Designing a minibinder against a histidine kinase/HSP90-like ATPase domain

A lone tyrosine stands out at this site, in a loop beside a helical stretch rich in arginine and histidine. The target is a histidine kinase/HSP90-like ATPase domain-containing protein, and the binder is a helical minibinder of 80 residues. All structures and effects on binding described here come from computational prediction, and none is measured.

Target sequence: MEAPTTTQPPVTVRVFNRQFVSEPRGARLARRVGLHKLHTWGIPYLGDASESAALIIGELTANAVTHGRVAGRNFELRLSHMPGDPETPGLLRIEVSDTRGERRPPGPGEVTAPADGSDSGRGLLIVEALADRWAVLDRSPGKTVRAELDLLY

Starting binder: MTEEEMEKILSKLDPKDRKKVEEIIKEVDETPEGISEEEIDKLYDKIEKTFKELEKKYGISLLELELDVLQKLEEKYPKN

A model of the two together, with the target as the first chain:
């Protein structure tokens, strides 16, 4: 175990990724798998960060299923965790990727309350409210929606 | 999940609640492949509701056991 490539001392980047079927049941499973993974990383189940993550994962995976399922493809959940310490808050990054490029969600600032109450993604308003940062990243094919949470000690 | 890990969790539940969990596990085990999406959704709802209620009642995490059960249920879907 002492022979890894150079890693940062905090061993603090934990990464999990897994594909799930692009159906409502896959989104439900992704949320539960995600919460379990966070728990094993020391993010307490039912704590504030875990509950925010649950909502974000739920909205991002539902979005991927709704907008990315036309081809019946999988989506990917990726979680990255940099734990904090008493002096430094940690970071949780939540990314959901699909392979469908024709339908793109609005990004930050594009979701901020259409003046006429239009058809903007209501779930992404939840992500914008809960995440400390978020973005839509183009892929080819598909897209990744990334949300980040600063983890309070 | 090993049998020892599952027993550690189940032993924390009173006999009635333990039986609820064991019945859910049996129901998932006995679910035929190719079950309708409606019936699968009902099972997902039942599983999530039951485990959430028990977690609140006992103040413990049942996420690992719940995940084990959900993954077994997922194996019942036809993938193609």
């Amino acid at each position: 175990m002492e022979a890894p490539t150079t890693t940062q001392p905090p061993v603090t980047v934990r990464v999990f990724n897994r594909q799930f079927v692009s159906e409502p049941r896959g989104a439900r499973l992704a949320r539960r798998v995600g919460l379990h993974k966070l728990h094993t990383w020391g993010i307490p189940y039912l704590g504030d960060a875990s509950e925010s993550a649950a909502l974000i994962i739920g909205e991002l995976t539902a979005n991927a299923v709704t907008h990315g399922r036309v081809a019946g493809r999988n989506f990917e959940l990726r979680l990255s965790h940099m734990p904090g310490d008493p002096e430094t808050p940690g970071l949780l990054r939540i990314e959901v990727s699909d392979t469908r490029g024709e339908r793109r969600p609005p990004g930050p600032g594009e979701v901020t309350a259409p003046a006429d109450g239009s058809d903007s993604g209501r779930g992404l308003l939840i992500v914008e409210a809960l995440a400390d940062r978020w973005a839509v990243l183009d892929r080819s094919p598909g897209k990744t929606v990334r949300a980040e949470l600063d983890l309070l000690y | 999940m090993t049998e020892e890990e599952m027993e550690k969790i189940l032993s924390k539940l009173d006999p009635k609640d333990r039986k609820k969990v064991e019945e859910i596990i049996k129901e998932v085990d006995e679910t035929p492949e190719g079950i309708s999406e409606e019936e699968i959704d009902k099972l997902y709802d039942k599983i999530e509701k039951t485990f959430k209620e028990l977690e609140k009642k006992y103040g413990i995490s049942l996420l690992e056991l719940e995940l084990d059960v959900l993954q077994k249920l997922e194996e019942k879907y036809p993938k193609n």

The binder's third and fourth helices face the site. Each mutant is made from the best design so far, the incumbent, and compared with it.

What happens when the binder's isoleucine 40 goes to valine and glutamate 66 to asparagine? Predicted affinity falls sharply. In the starting design, Ile40 on the third helix rests against the target's Arg25, and Glu66 on the fourth forms a salt bridge with the target's Arg32. The mutant has no reliable placement. Valine's shorter reach and asparagine's lack of charge could both contribute.

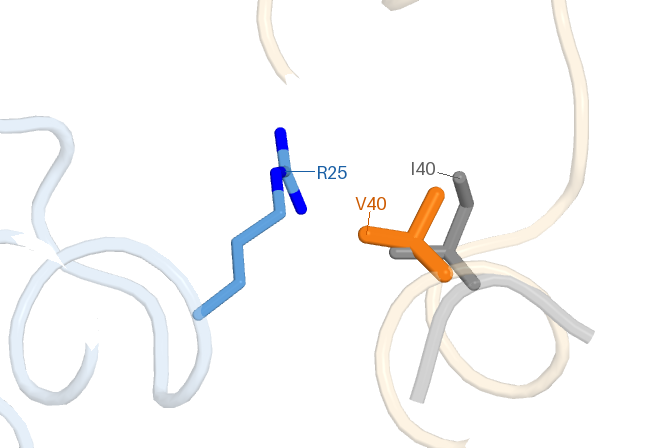
Isoleucine 40 to valine near the target's Arg25, with the old side chain gray, the new one orange and target residues blue. Throughout, dashed lines are the polar contacts of just the one model drawn; a bond that most other predictions lack is treated as absent in the text.

How does the binder fare with leucine 67 to isoleucine and leucine 70 to glutamine? The pair is predicted to be harmful. Both leucines lie on the fourth helix, Leu67 against the target's Val33 and His36, and Leu70 against its Arg32. The mutant's position is uncertain, but polar glutamine may be a poor cover for the hydrocarbon stem of an arginine.

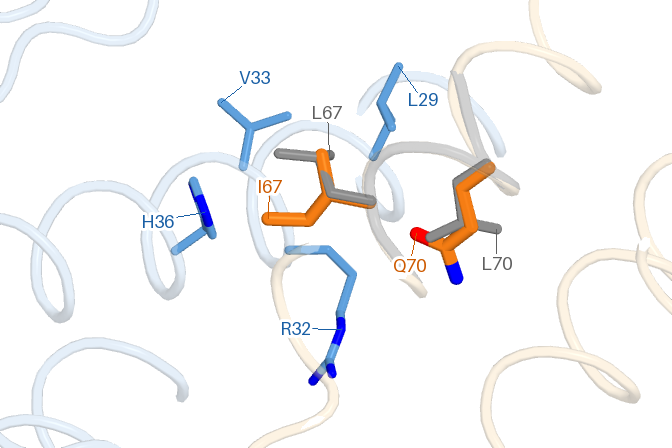
Leucine 67 to isoleucine and leucine 70 to glutamine, with the target's Leu29, Arg32, Val33 and His36.

What about glutamate 37 to glutamine with leucine 67 to phenylalanine? The modelled interface deteriorates badly. The binder's Glu37, on the third helix, pairs with the target's Arg25 while lying near its like-charged Glu23, so a neutral amide would remove both an attraction and a repulsion. Phenylalanine may be too bulky beside the target's Val33 and His36, though no dependable binding mode emerges to show this.

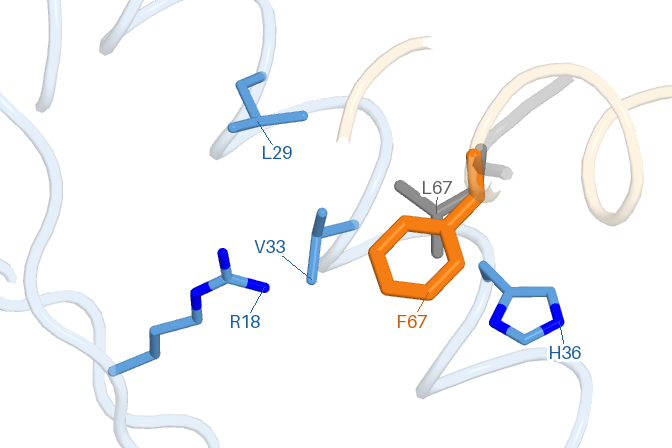
Leucine 67 to phenylalanine, with the target's Arg18, Leu29, Val33 and His36.

And if leucine 67 to phenylalanine comes with glutamate 66 to lysine? This is expected to reduce affinity greatly, and the binder again finds no convincing position. Lysine puts a positive charge where Glu66 pairs with the target's Arg32. Both phenylalanine mutants do poorly, but each also gives up a salt bridge, so the ring cannot be blamed alone.

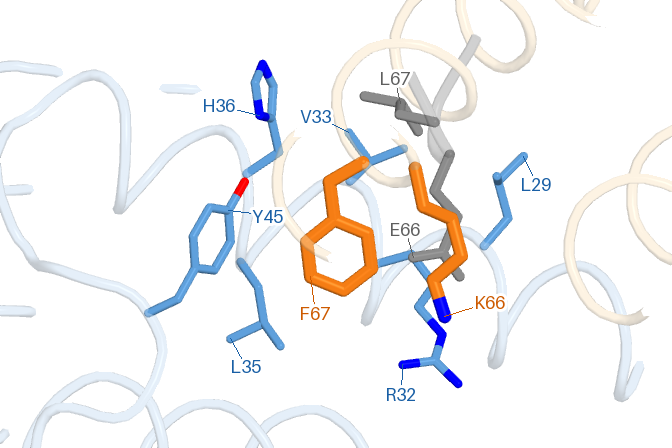
Leucine 67 to phenylalanine and glutamate 66 to lysine, with target residues including Arg32, Val33 and His36.

What follows from isoleucine 40 to glutamate and glutamate 55 to arginine, both on the third helix? Predicted affinity rises substantially, and this mutant becomes the incumbent. Glu40 turns simple packing against the target's Arg25 into a salt bridge, while the binder's Glu37 loses its own bridge to that residue. Arg55 still lies against the target's Tyr45, without the old hydrogen bond and despite the nearby positive charges of Arg31 and Arg32. The binder's Glu48 switches from the target's Arg31 to Arg32, and its Ile60 meets the target's His39 and Tyr45. The gain may come from this wider rearrangement as much as from either side chain.

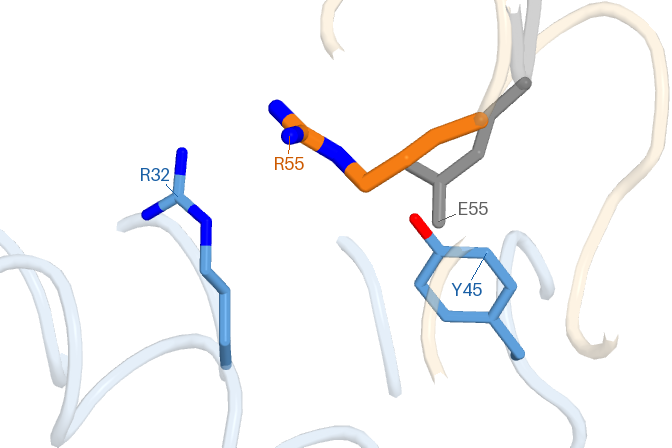
Glutamate 55 to arginine, with the target's Arg32 and Tyr45.

What is the effect of tyrosine 44 to leucine and leucine 63 to glutamine? They are predicted to destabilize the complex severely. Tyr44, on the third helix, lies against the target's Arg25, and Leu63, on the fourth, nestles among its Arg32, Leu35, His36 and Tyr45. The mutant docks differently: Leu44 only grazes the target's Leu29, Arg32 and Val33, while Gln63 hydrogen-bonds to its His39. That polar contact probably cannot replace a well-enclosed leucine.

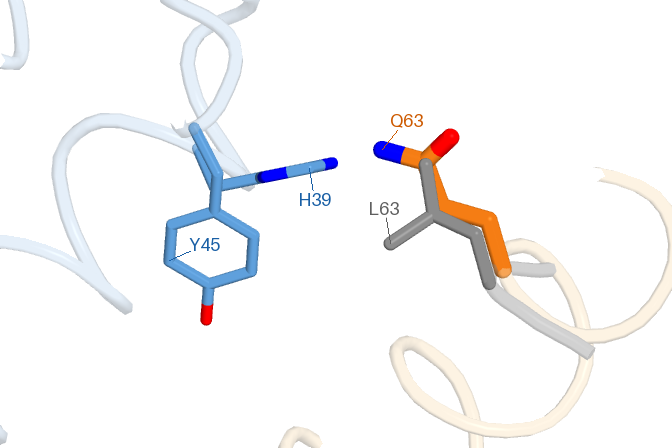
Leucine 63 to glutamine, with the target's His39 and Tyr45.

Where do leucine 67 to isoleucine and asparagine 80 to leucine lead? The modelled interface improves, and both substitutions pass into the incumbent. Ile67 touches the same target residues as leucine does here, Arg32, Val33 and His36, while position 80, at the end of the binder's tail, has no lasting contact in either form. Nearby, the binder's Ile60 reaches the target's His36, and its Gln71 hydrogen-bonds to the target's Arg18 and rests on Leu29. Isoleucine's branching may seat the helix a little differently. If so, the earlier loss with Ile67 could reflect its partner Gln70 or the different background.

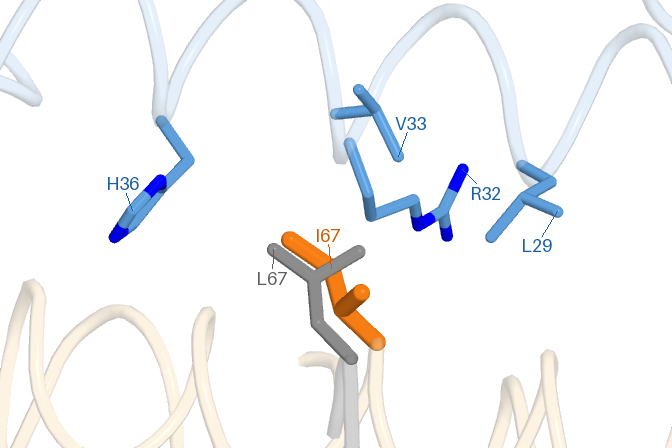
Leucine 67 to isoleucine, with the target's Leu29, Arg32, Val33 and His36.

How do arginine 55 to tyrosine and leucine 80 to asparagine compare? Predicted affinity drops steeply. Tyr55 packs against the target's Leu46 and sheds the like-charge encounter between Arg55 and the target's Arg32, while position 80 stays free of steady contacts. Relieving a repulsion ought to help, so the contacts leave this loss unexplained.

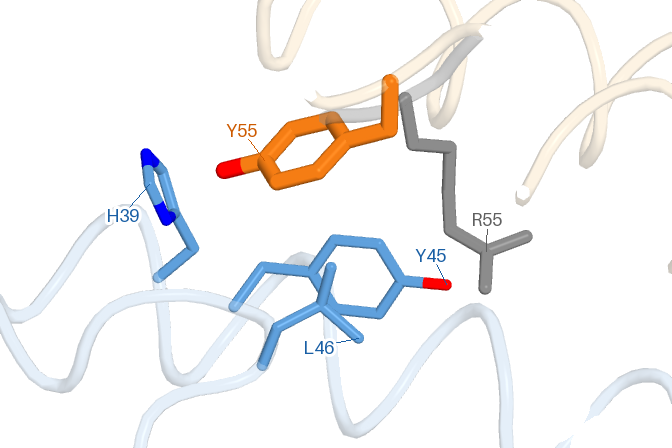
Arginine 55 to tyrosine, with the target's His39, Tyr45 and Leu46.

What comes of isoleucine 9 to valine with isoleucine 67 to leucine? The combination is predicted to be very harmful. Position 9, on the first helix, makes no steady target contact, and Leu67 keeps the neighbors of Ile67. However, the binder's Gln71 loses the target's Arg18 and Leu29, and its Ile60 loses His36. Like charges also approach, the binder's Glu37 near the target's Glu23 and its Lys79 near Arg25, although its Glu74 gains a salt bridge to Arg18. This fits a role for Ile67 in seating the helix, but Val9 could also disturb the binder's fold.

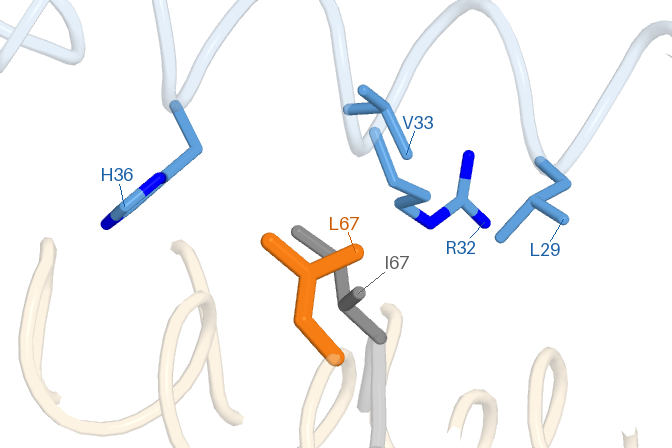
Isoleucine 67 to leucine, with the target's Leu29, Arg32, Val33 and His36.

What do tyrosine 44 to tryptophan and glutamate 64 to glycine do? They are expected to reduce affinity markedly. In the incumbent, Tyr44 lies against the target's Arg25 and Arg28, and Glu64, on the fourth helix, touches and hydrogen-bonds to its His36. The mutant cannot be placed with confidence. Glycine removes that side chain and tends to loosen helices, and tryptophan may crowd the arginines.

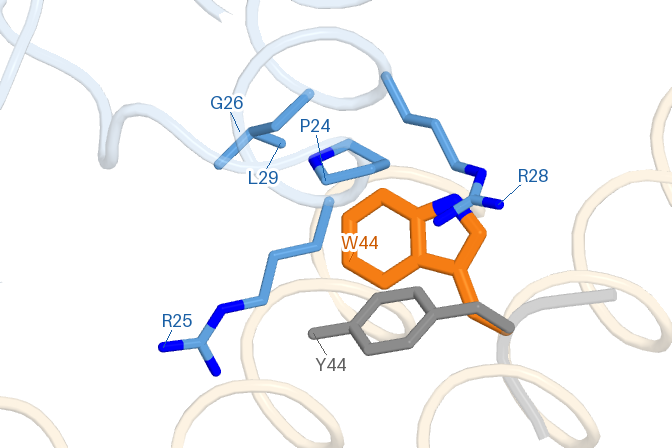
Tyrosine 44 to tryptophan, with target residues including Arg25, Arg28 and Leu29.

What about shortening two side chains, isoleucine 60 to valine and glutamate 74 to aspartate? These fourth-helix substitutions are predicted to be harmless but bring no clear gain, so the incumbent stays. Val60 keeps the target's His39 and Tyr45 but lets go of His36. Asp74 forms a salt bridge with the target's Arg25, which Glu74 only brushes. A small loss and a small gain may cancel.

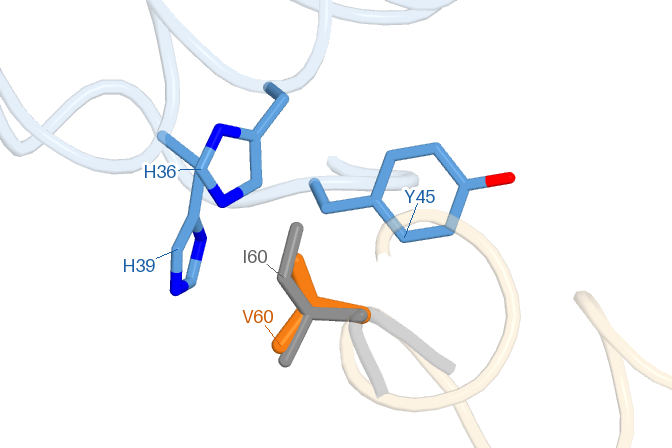
Isoleucine 60 to valine, with the target's His36, His39 and Tyr45.

How does the complex respond to glutamate 40 to aspartate and tyrosine 44 to aspartate? Predicted affinity falls. Asp40 loses the salt bridge to the target's Arg25 and scarcely reaches it. Asp44 gains a bridge to the target's Arg28 but gives up the ring's packing on Arg25. The binder's tail also loses a backbone hydrogen bond to that arginine. Negative charge alone seems insufficient here, and reach and packing probably matter too.

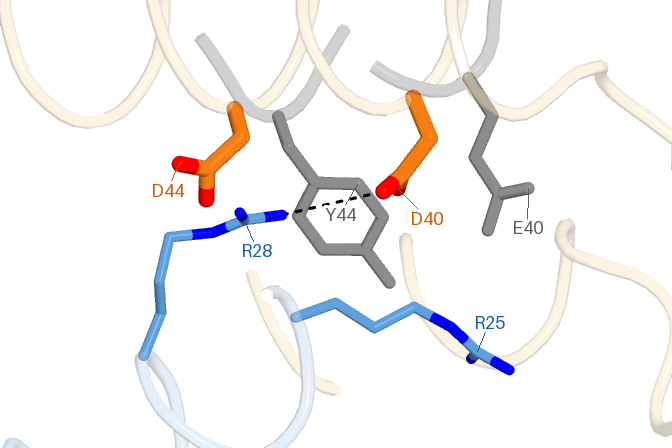
Tyrosine 44 to aspartate and glutamate 40 to aspartate, with the target's Arg25 and Arg28.

What happens with glutamate 37 to lysine and tyrosine 77 to aspartate? The pair is predicted to stabilize the complex and is carried forward. Glu37 has no steady contact by now, whereas Lys37 lightly touches the target's Glu23. In the tail, Asp77 keeps tyrosine's backbone hydrogen bond to the target's Arg25. The binder's Arg55 gains a hydrogen bond to the target's Tyr45, and its Asp45 loses a salt bridge to Arg28. Each new charge complements a nearby target residue, which may explain the gain, though neither forms a salt bridge.

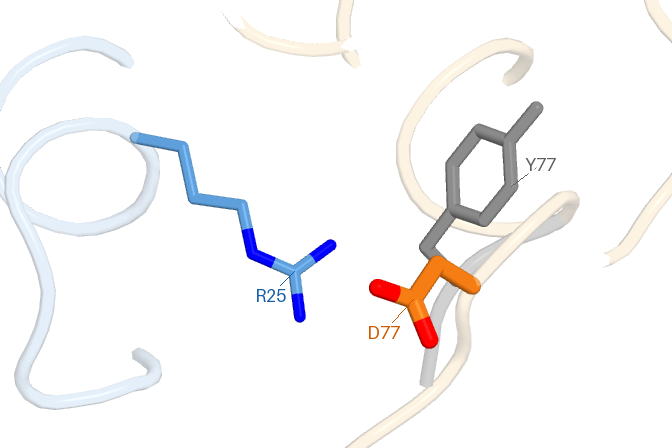
Tyrosine 77 to aspartate, with the target's Arg25.

What is the result of glutamate 66 to proline and lysine 79 to asparagine? The modelled interface deteriorates greatly, leaving no trustworthy arrangement. Both substitutions remove salt-bridge partners, Glu66 for the target's Arg32 and the tail's Lys79 for its Glu23. Proline, lacking a backbone amide hydrogen, is also likely to distort the fourth helix.

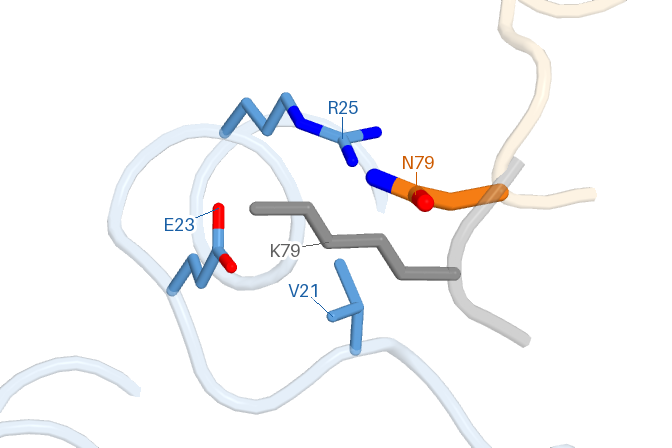
Lysine 79 to asparagine, with the target's Val21, Glu23 and Arg25.

Where does the binder end up with glutamate 64 to phenylalanine and leucine 80 to isoleucine? A large fall in affinity is predicted. The binder adopts another orientation, in which Phe64 lies against the target's Leu35, Tyr45, Ser50 and Glu51 and the hydrogen bond from Glu64 to His36 is gone. Position 80 still has no steady partner, so the ring is the likelier cause of the shift.

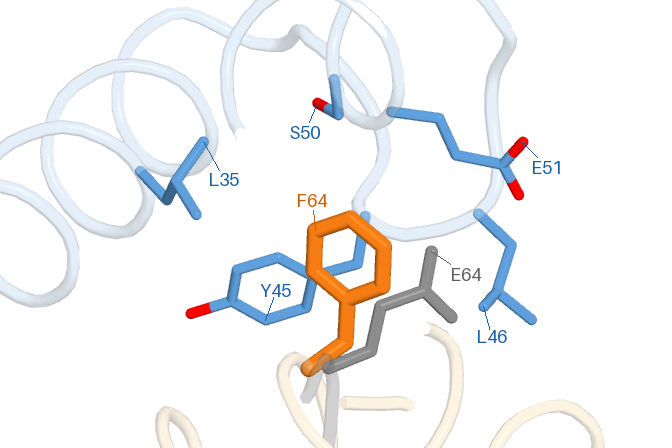
Glutamate 64 to phenylalanine, with target residues including Leu35, Tyr45, Ser50 and Glu51.

And leucine 63 to proline together with isoleucine 67 to leucine? These are predicted to destabilize the complex heavily, and no clear docking position remains. The two positions sit a helical turn apart and share the target's Arg32 and His36. Proline would probably bend the helix just where Leu63 also covers the target's Leu35 and Tyr45.

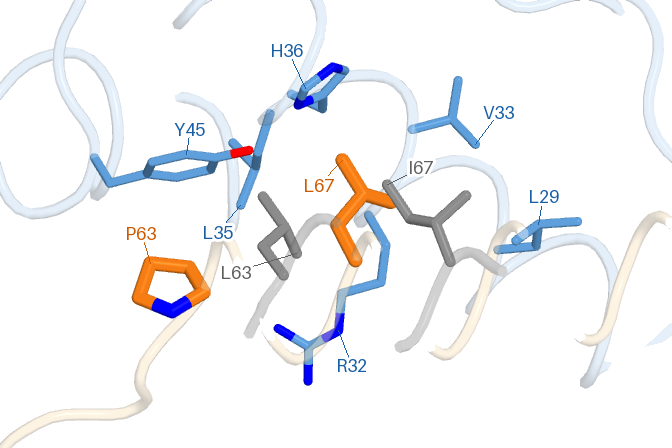
Isoleucine 67 to leucine and leucine 63 to proline, with target residues including Arg32, Leu35, His36 and Tyr45.

What do glutamate 48 to tryptophan and lysine 79 to threonine bring? Predicted affinity is far lower. Glu48, on the third helix, pairs with the target's Arg32, and Lys79 with its Glu23. Neither replacement is charged, so lost salt bridges are a plausible cause, but the mutant's placement is too uncertain to confirm it.

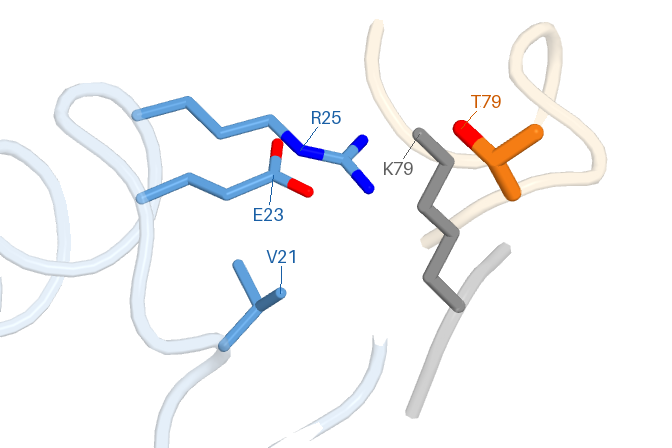
Lysine 79 to threonine, with the target's Val21, Glu23 and Arg25.

How do arginine 55 to methionine and aspartate 77 to glutamate turn out? They are predicted to be strongly harmful. Met55 still packs against the target's Tyr45 but loses the hydrogen bond, and Glu77 loses the backbone hydrogen bond to the target's Arg25. These losses apparently outweigh relief of the repulsion from the target's Arg32 and a restored salt bridge between the binder's Asp45 and the target's Arg28.

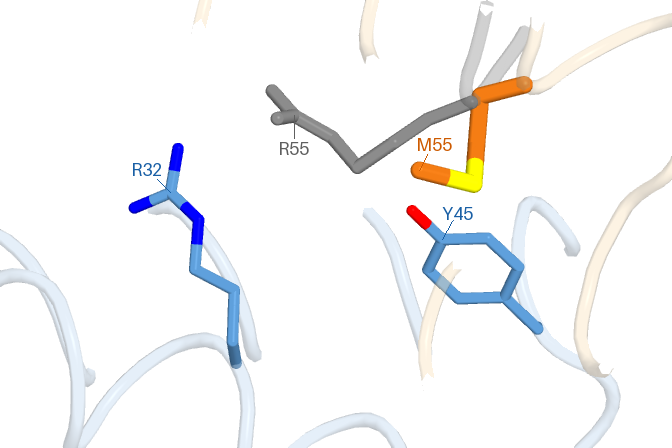
Arginine 55 to methionine, with the target's Arg32 and Tyr45.

The best design overall carries Lys37, Glu40, Arg55, Ile67, Asp77 and Leu80. Its interface is modelled with confidence, and its predicted affinity is far above that of the start.

Final binder: MTEEEMEKILSKLDPKDRKKVEEIIKEVDETPEGISKEEEDKLYDKIEKTFKELRKKYGISLLELEIDVLQKLEEKDPKL

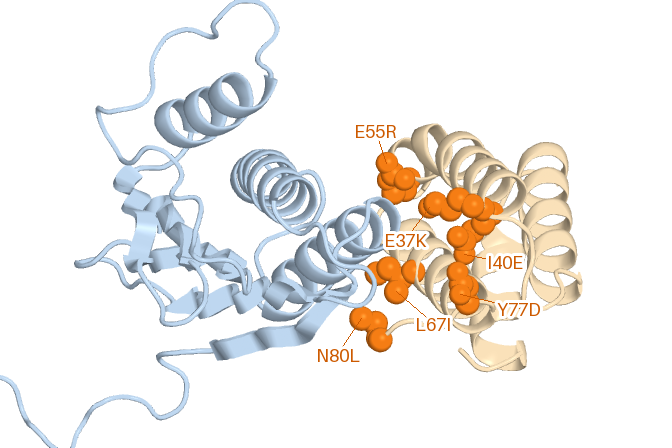
The whole final complex, with the target pale blue, the binder pale orange and side chains that differ from the start as orange spheres.

What does this target want from a binder? With the caution that every substitution comes paired with another, the predictions favor an aliphatic ridge on the fourth helix: isoleucine or valine at 60, Leu63, Ile67 and Leu70, covering the target from Leu29 to His39 and reaching its Tyr45. Around it they favor glutamates at binder position 40 for the target's Arg25 and at 48 and 66 for its Arg32, with Tyr44 lying against the target's Arg25 and Arg28.

At the edges, the favored polar contacts join the binder's Arg55 to the target's Tyr45, Glu64 to His36, Gln71 to Arg18, the Asp77 backbone to Arg25 and Lys79 to Glu23. The predictions argue against proline or glycine in the fourth helix, glutamine in the aliphatic ridge, new aromatic rings at 48, 55, 64 or 67, replacing Tyr44, and removing the charges that meet the target's Arg32 and Glu23.